The target is a DUF1433 domain-containing protein from Listeria, and the sequence used here may be a single domain of it.

Target sequence: MKKHQEIIEKEAPRIEQFLKYNYNNINKLSFTHVKVSPMGIPYIEGFINNDENLFFSATIYDEHFENSISVPKDVSNWRKNEINKTVSEIQQQEKNKNP

The site spans a set of strands, which carry target residues K35, S37, I41, Y43, F55, S57 and T59, and the adjoining loops, which include P38, M39, E52, Y61 and N67 to S70. The binder is a nanobody of 126 residues, numbered sequentially rather than by an antibody scheme.

Starting design: DVQLVESGGGLVQAGGSLRVSCAASGRTDSIFLMGWFRQAPGKEREFVAAIDWSGGGTYYADSVKGRFTISRDSAKNTVYLQMNSLKPEDTAVYYCAAVVYSDTSSKYDRELEMYWGQGTQVTVSS

Predicted structure:
């Protein structure tokens, strides 16, 4: 079983990439906890911009965070588009643009 | 509290399709995840699929990936499970489940509770 710090180190760059690509006004992320939901799905809690009221819960399915995040309404209002891109999609786009 | 009502179960031939639905009522503004488990006779209840209520991310057990699709209508507080390419081994009672933030949760300490429906029988004949 991976330690919580190792999970955060592995997944934090992916969560940051996702939030900054898909949302405006994302300056800094703080990661606080790694937990497992009652359905057995692990998730990472944290908050945005040094503001504990701008909390998030990012769920990890299979191996990595992709797109499954719960944010408060104020953060949802910052979304750039109707449909968010997944981390895999973002990374593929960056690969295509900067080979 | 949250109440969950399943519908749409039944008998279907192998290779066929079936859609089950689950409507949530009560403290639905606090839902974190909704999803489906199933239990076949003599087996433990197993995870089938789940959907994030806010983000819409989906999760599937390996045994159903590519065949089952979970979706939601958040205006109706309803989750759907579209089951295609059904096999006899999919025969089970399908239980709707919701993971909900507890009344005692705070912004800094999120506690989760789980609620279950009564289940709906899905039978796949060969």

Every structure and outcome here comes from computational prediction, and none from an assay. Each candidate carries substitutions in the binder and is compared with the parent, the best design up to that point.

## Candidate 1

F32->Y + G35->K + A98->L is expected to reduce affinity. In the parent, F32 of CDR1 lies against target Y43, S57, T59 and S70, while G35 and A98 only graze target M39. The candidate has no reliable pose. Larger side chains may crowd M39, or the new hydroxyl may fit poorly, but these causes cannot be separated.

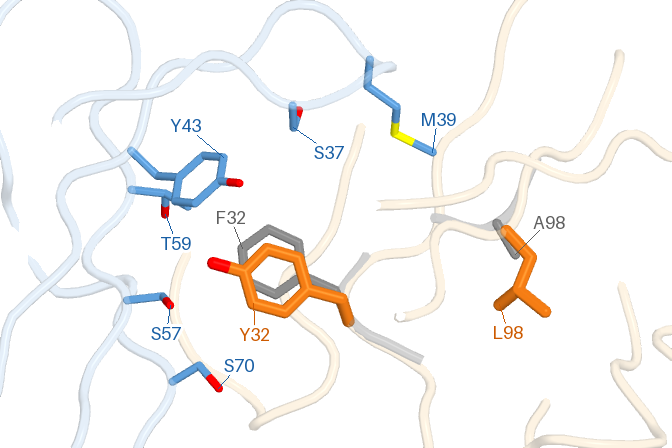
F32->Y and A98->L laid onto the parent's pose near target M39 and Y43, with old side chains gray, new ones orange and target residues blue. Each close-up shows one of several predicted models, with close polar atoms joined by dashes; some don't hold up in repeat predictions, and the text doesn't count them.

## Candidate 2

With K107->R + Y108->S, predicted affinity is about unchanged. In CDR3, K107 hydrogen-bonds to target N53 and Y108 rests on target E52. Their replacements make only glancing contact, which suggests that neither original interaction matters much.

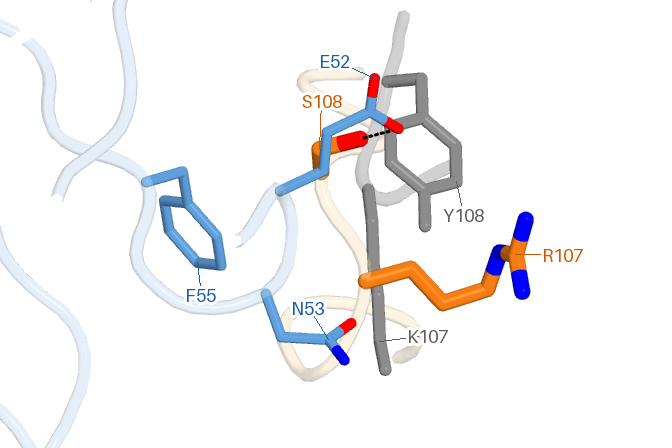
K107->R and Y108->S beside target E52, N53 and F55.

## Candidate 3

D52->L + G57->S + D109->S is expected to enhance affinity. In CDR2, L52 trades the aspartate's hydrogen bonds to target T59 and S68 for packing against target S68 and I69. Binder S57 hydrogen-bonds to target N67 and S68, which glycine scarcely reached. In CDR3, S109 gives up a salt bridge with target K35. A closer CDR2 fit plausibly outweighs that loss, although no single substitution can be credited. All three are carried forward.

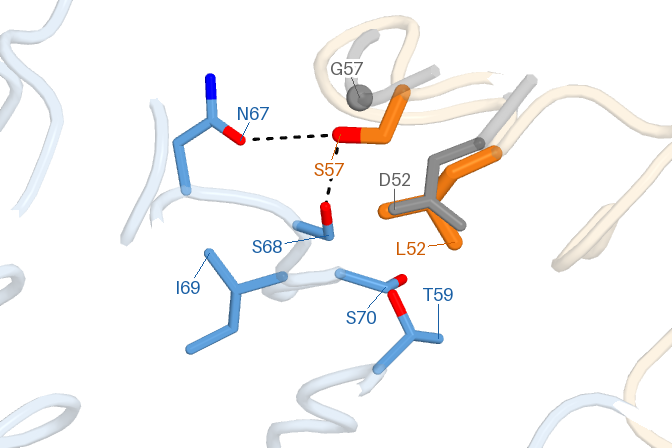
D52->L and G57->S beside target T59 and N67 to S70.

## Candidate 4

Predicted affinity falls sharply with L33->R, and the parent stands. L33 of CDR1 packs against target M39 and I41, whereas the arginine variant cannot be placed with confidence. A long, charged side chain probably suits this nonpolar patch poorly.

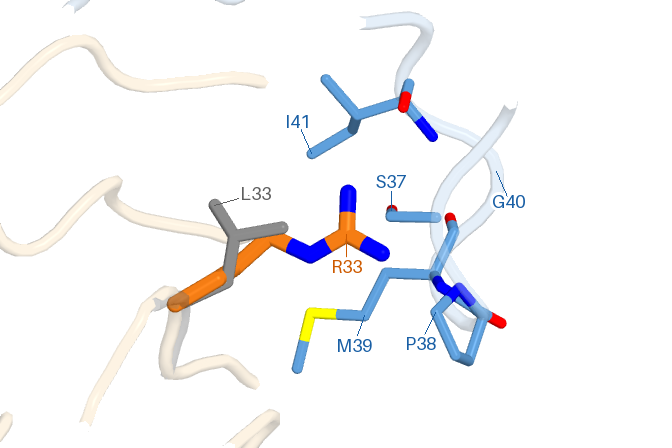
L33->R laid onto the parent's pose near target M39 and I41.

## Candidate 5

L52->I + Y59->F is expected to reduce affinity and is set aside. In CDR2 of the parent, L52 contacts target S68 and I69, and Y59 packs on target I41 and Y61 while hydrogen-bonding to target T59. Phenylalanine lacks the hydroxyl, and isoleucine branches closer to the backbone. Either could matter, but the modelled pose is too uncertain to tell.

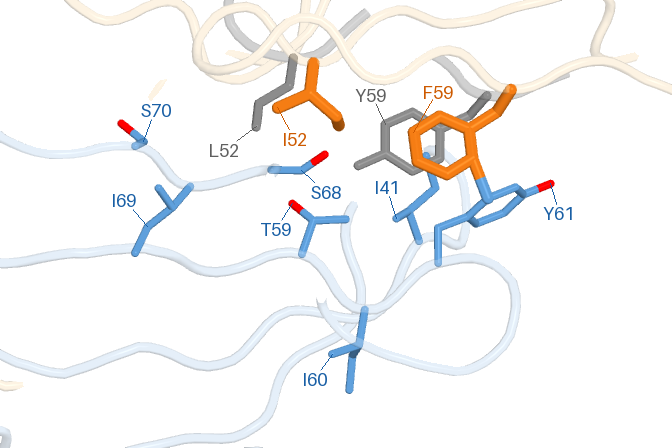
L52->I and Y59->F beside target I41, T59, Y61, S68 and I69.

## Candidate 6

K107->R alone leaves predicted affinity essentially level. Arginine rests against target E52, which lysine only brushes, but the closer contact brings no evident benefit and the parent is retained.

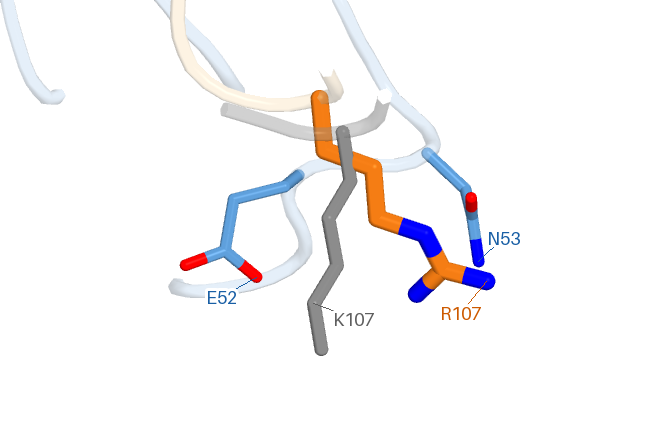
K107->R beside target E52 and N53.

## Candidate 7

For Y59->N + R110->K, predicted affinity falls steeply, and no dependable pose emerges. Asparagine removes the ring that covers target I41 and Y61. R110 of CDR3 packs on target F55 and bonds through its backbone to target K35; lysine keeps the charge but lacks the flat guanidinium group. Either loss could be responsible.

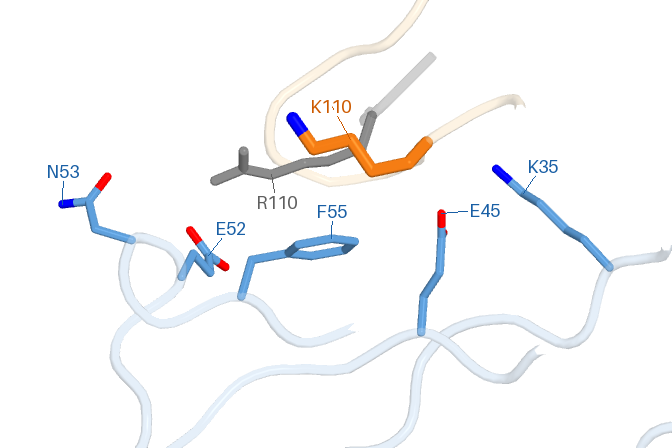
R110->K beside target K35, E45 and F55.

## Candidate 8

Predicted affinity rises with K107->R + M114->I. R107 now forms a salt bridge with target E52. In CDR3, I114 packs on target P38, where methionine touched both P38 and M39, and binder Y59 gains packing on target T59. Since K107->R alone is neutral on the same parent, the gain seems to need isoleucine, by itself or with arginine. Its more rigid side chain may seat the loop better. Both substitutions enter the parent.

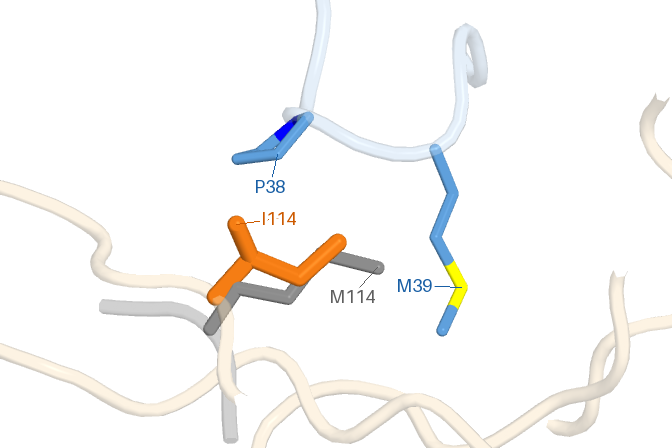
M114->I beside target P38 and M39.

## Candidate 9

S57->N + Y101->L + S109->N is expected to reduce affinity greatly. In this parent, binder S57 contacts target S68 and S109 hydrogen-bonds to target K35. Y101 of CDR3 packs on target F55 and hydrogen-bonds to target S57. Leucine lacks both ring and hydroxyl, making it a plausible cause, but without a trustworthy pose the asparagines cannot be excluded.

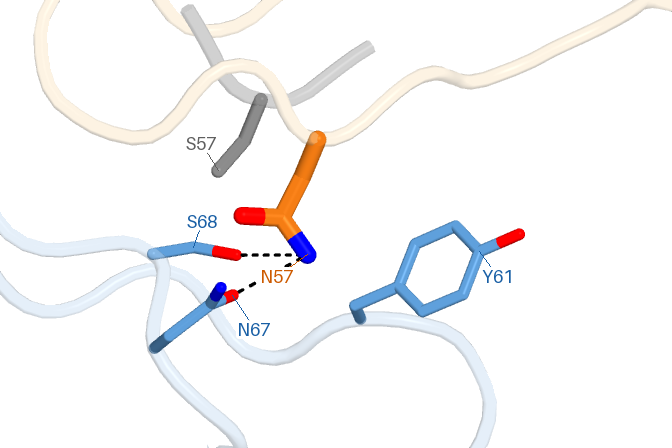
S57->N beside target Y61, N67 and S68.

## Candidate 10

L33->Y + T58->F brings a large fall in predicted affinity and leaves the pose unresolved. T58 of CDR2 has no persistent target contact, while L33 sits against target M39 and I41. Tyrosine may be too bulky there, though phenylalanine could also disturb CDR2.

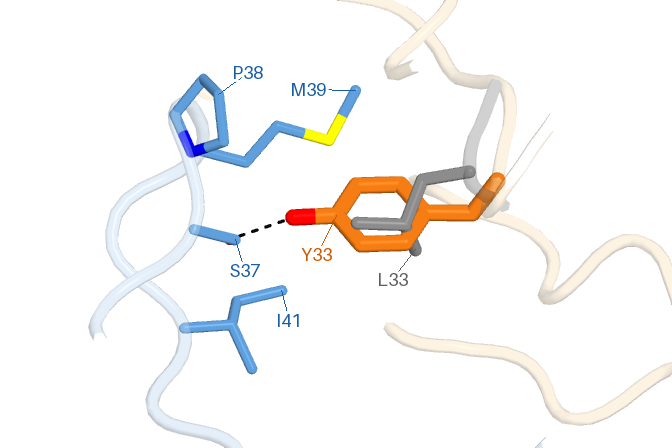
L33->Y beside target S37, P38, M39 and I41.

## Candidate 11

With F32->N + I114->L, predicted affinity falls a long way. The parent's F32 spans target Y43, S57 and S70, a surface that a small amide is unlikely to cover. Leucine also alters the shape presented to target P38. No reliable pose is available to distinguish these effects.

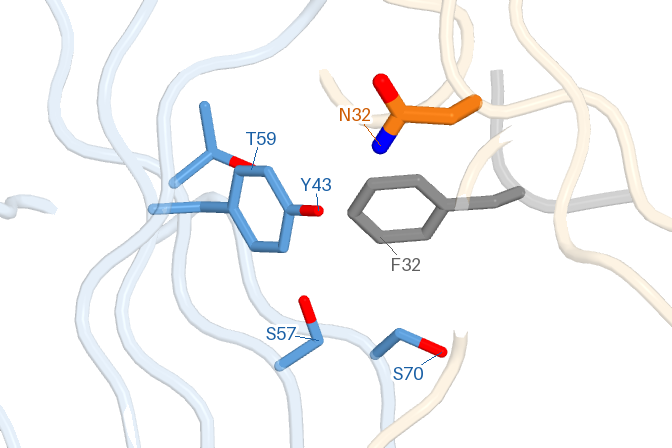
F32->N beside target Y43, S57, T59 and S70.

## Candidate 12

Y108->S + E111->D is expected to make little difference to affinity, so the parent stays. Binder position 108 keeps its hydrogen bond to target T32, which uses the binder's backbone and needs no ring. Neither acid at CDR3 position 111 holds a steady contact. A backbone hydrogen bond from binder Y60 to target Y61 disappears at no apparent cost.

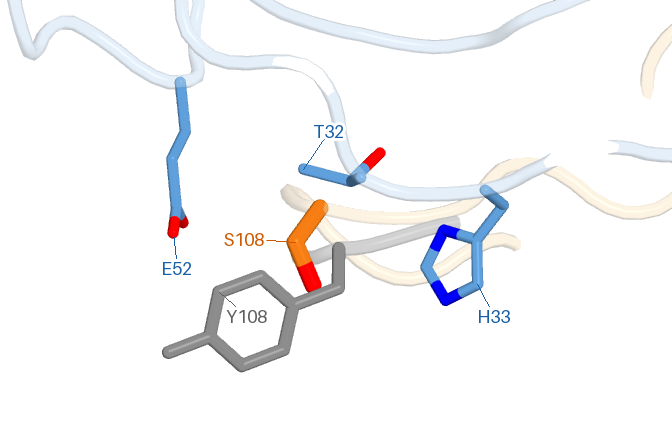
Y108->S beside target T32, H33 and E52.

## Candidate 13

L33->V is expected to reduce affinity severely, and its placement is uncertain. Valine remains nonpolar but is shorter, and may fail to reach target M39 and I41. Together with the arginine and tyrosine variants, this suggests that the patch selects for size and shape as well as hydrophobicity.

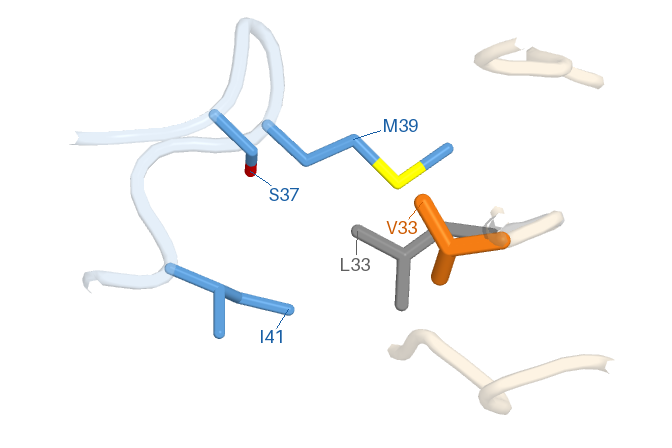
L33->V laid onto the parent's pose near target S37, M39 and I41.

## Candidate 14

Predicted affinity falls markedly with A97->Y + S109->P, which yields no convincing pose. A97, at the base of CDR3, just touches target M39 and may leave no room for a ring. Proline removes the hydroxyl of S109, a residue that hydrogen-bonds to target K35, and constrains the loop. Either could disrupt the fit.

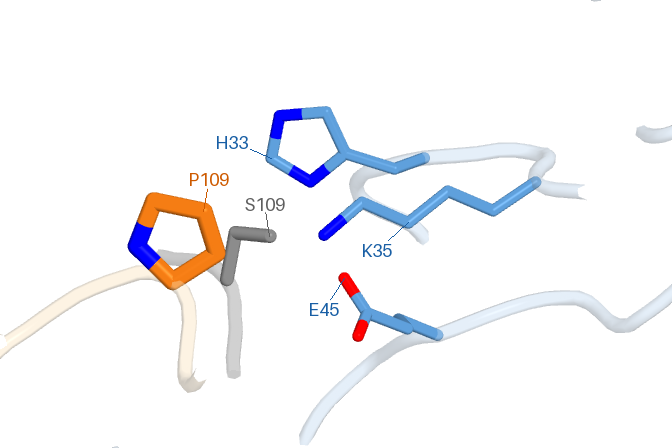
S109->P laid onto the parent's pose near target H33, K35 and E45.

## Candidate 15

R110->F is expected to reduce affinity by a wide margin. In the current parent, R110 packs on target F55 and makes a backbone hydrogen bond to target E45. The variant has no well-defined pose, so a ring appears insufficient here. Arginine's reach and charge, near target E45 and E52, may both be needed.

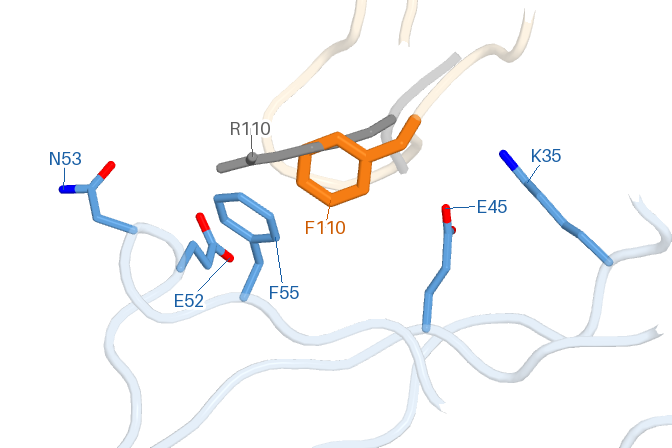
R110->F beside target E45, E52 and F55.

## Candidate 16

V99->D is expected to enhance affinity. Valine, in CDR3, packs on target P38 and M39. Aspartate preserves this packing and adds hydrogen bonds to target S37 and the backbone of M39, which probably repay the cost of bringing a charge into the interface. Elsewhere, binder F32 gains contact with target T59, and binder F47 and A50 with target I41, while the backbone bond from binder Y60 to target Y61 is lost. The substitution is kept.

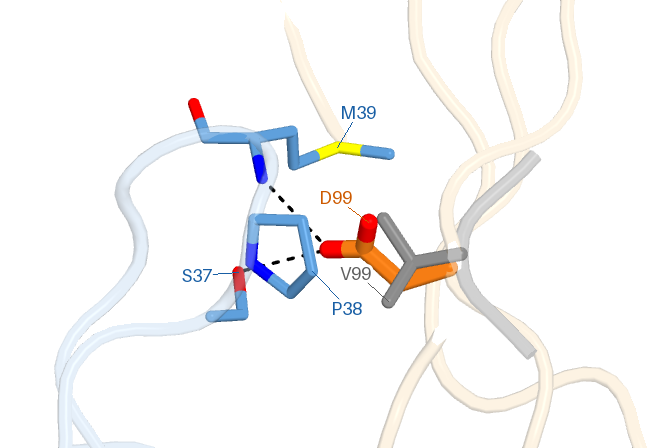
V99->D beside target S37, P38 and M39.

## What the target favors

The best design is candidate 16, which carries D52->L + G57->S + V99->D + K107->R + D109->S + M114->I. Its predicted affinity is far above that of the starting design, although the modelled interface is only moderately confident.

Final design: DVQLVESGGGLVQAGGSLRVSCAASGRTDSIFLMGWFRQAPGKEREFVAAILWSGGSTYYADSVKGRFTISRDSAKNTVYLQMNSLKPEDTAVYYCAADVYSDTSSRYSRELEIYWGQGTQVTVSS

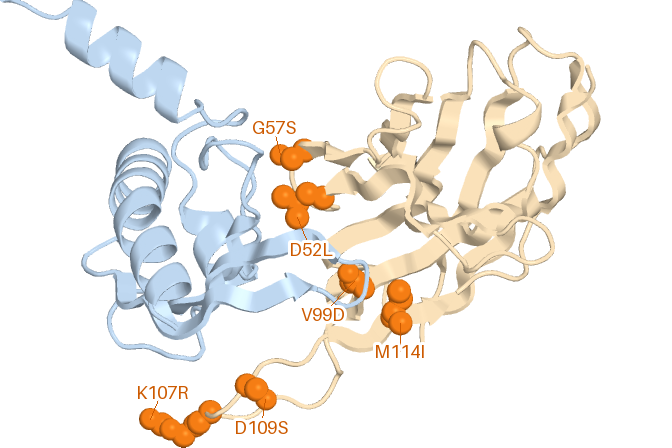
The final complex, with the target pale blue, the binder pale orange and side chains that differ from the start as orange spheres.

The predictions favor a close nonpolar fit around target P38, M39 and I41, with leucine at binder position 33 and isoleucine at 114, alongside an aspartate at 99 that hydrogen-bonds to the same target loop. On the strands, they favor arginine at binder position 110 against target F55. They also support keeping the binder's aromatic F32, Y59 and Y101, although these are only ever changed in combination. Leucine at binder position 52 and serine at 57 suit the surface around target Y61, S68 and I69, on similarly shared evidence.

Binder positions 107, 108 and 111 tolerate the substitutions tried. The clearest changes to avoid are charge, extra bulk or a shorter side chain at binder position 33, and phenylalanine at 110. Enlarging the binder's small residues near target M39, at 35, 97 and 98, also appears unfavorable, though less certainly.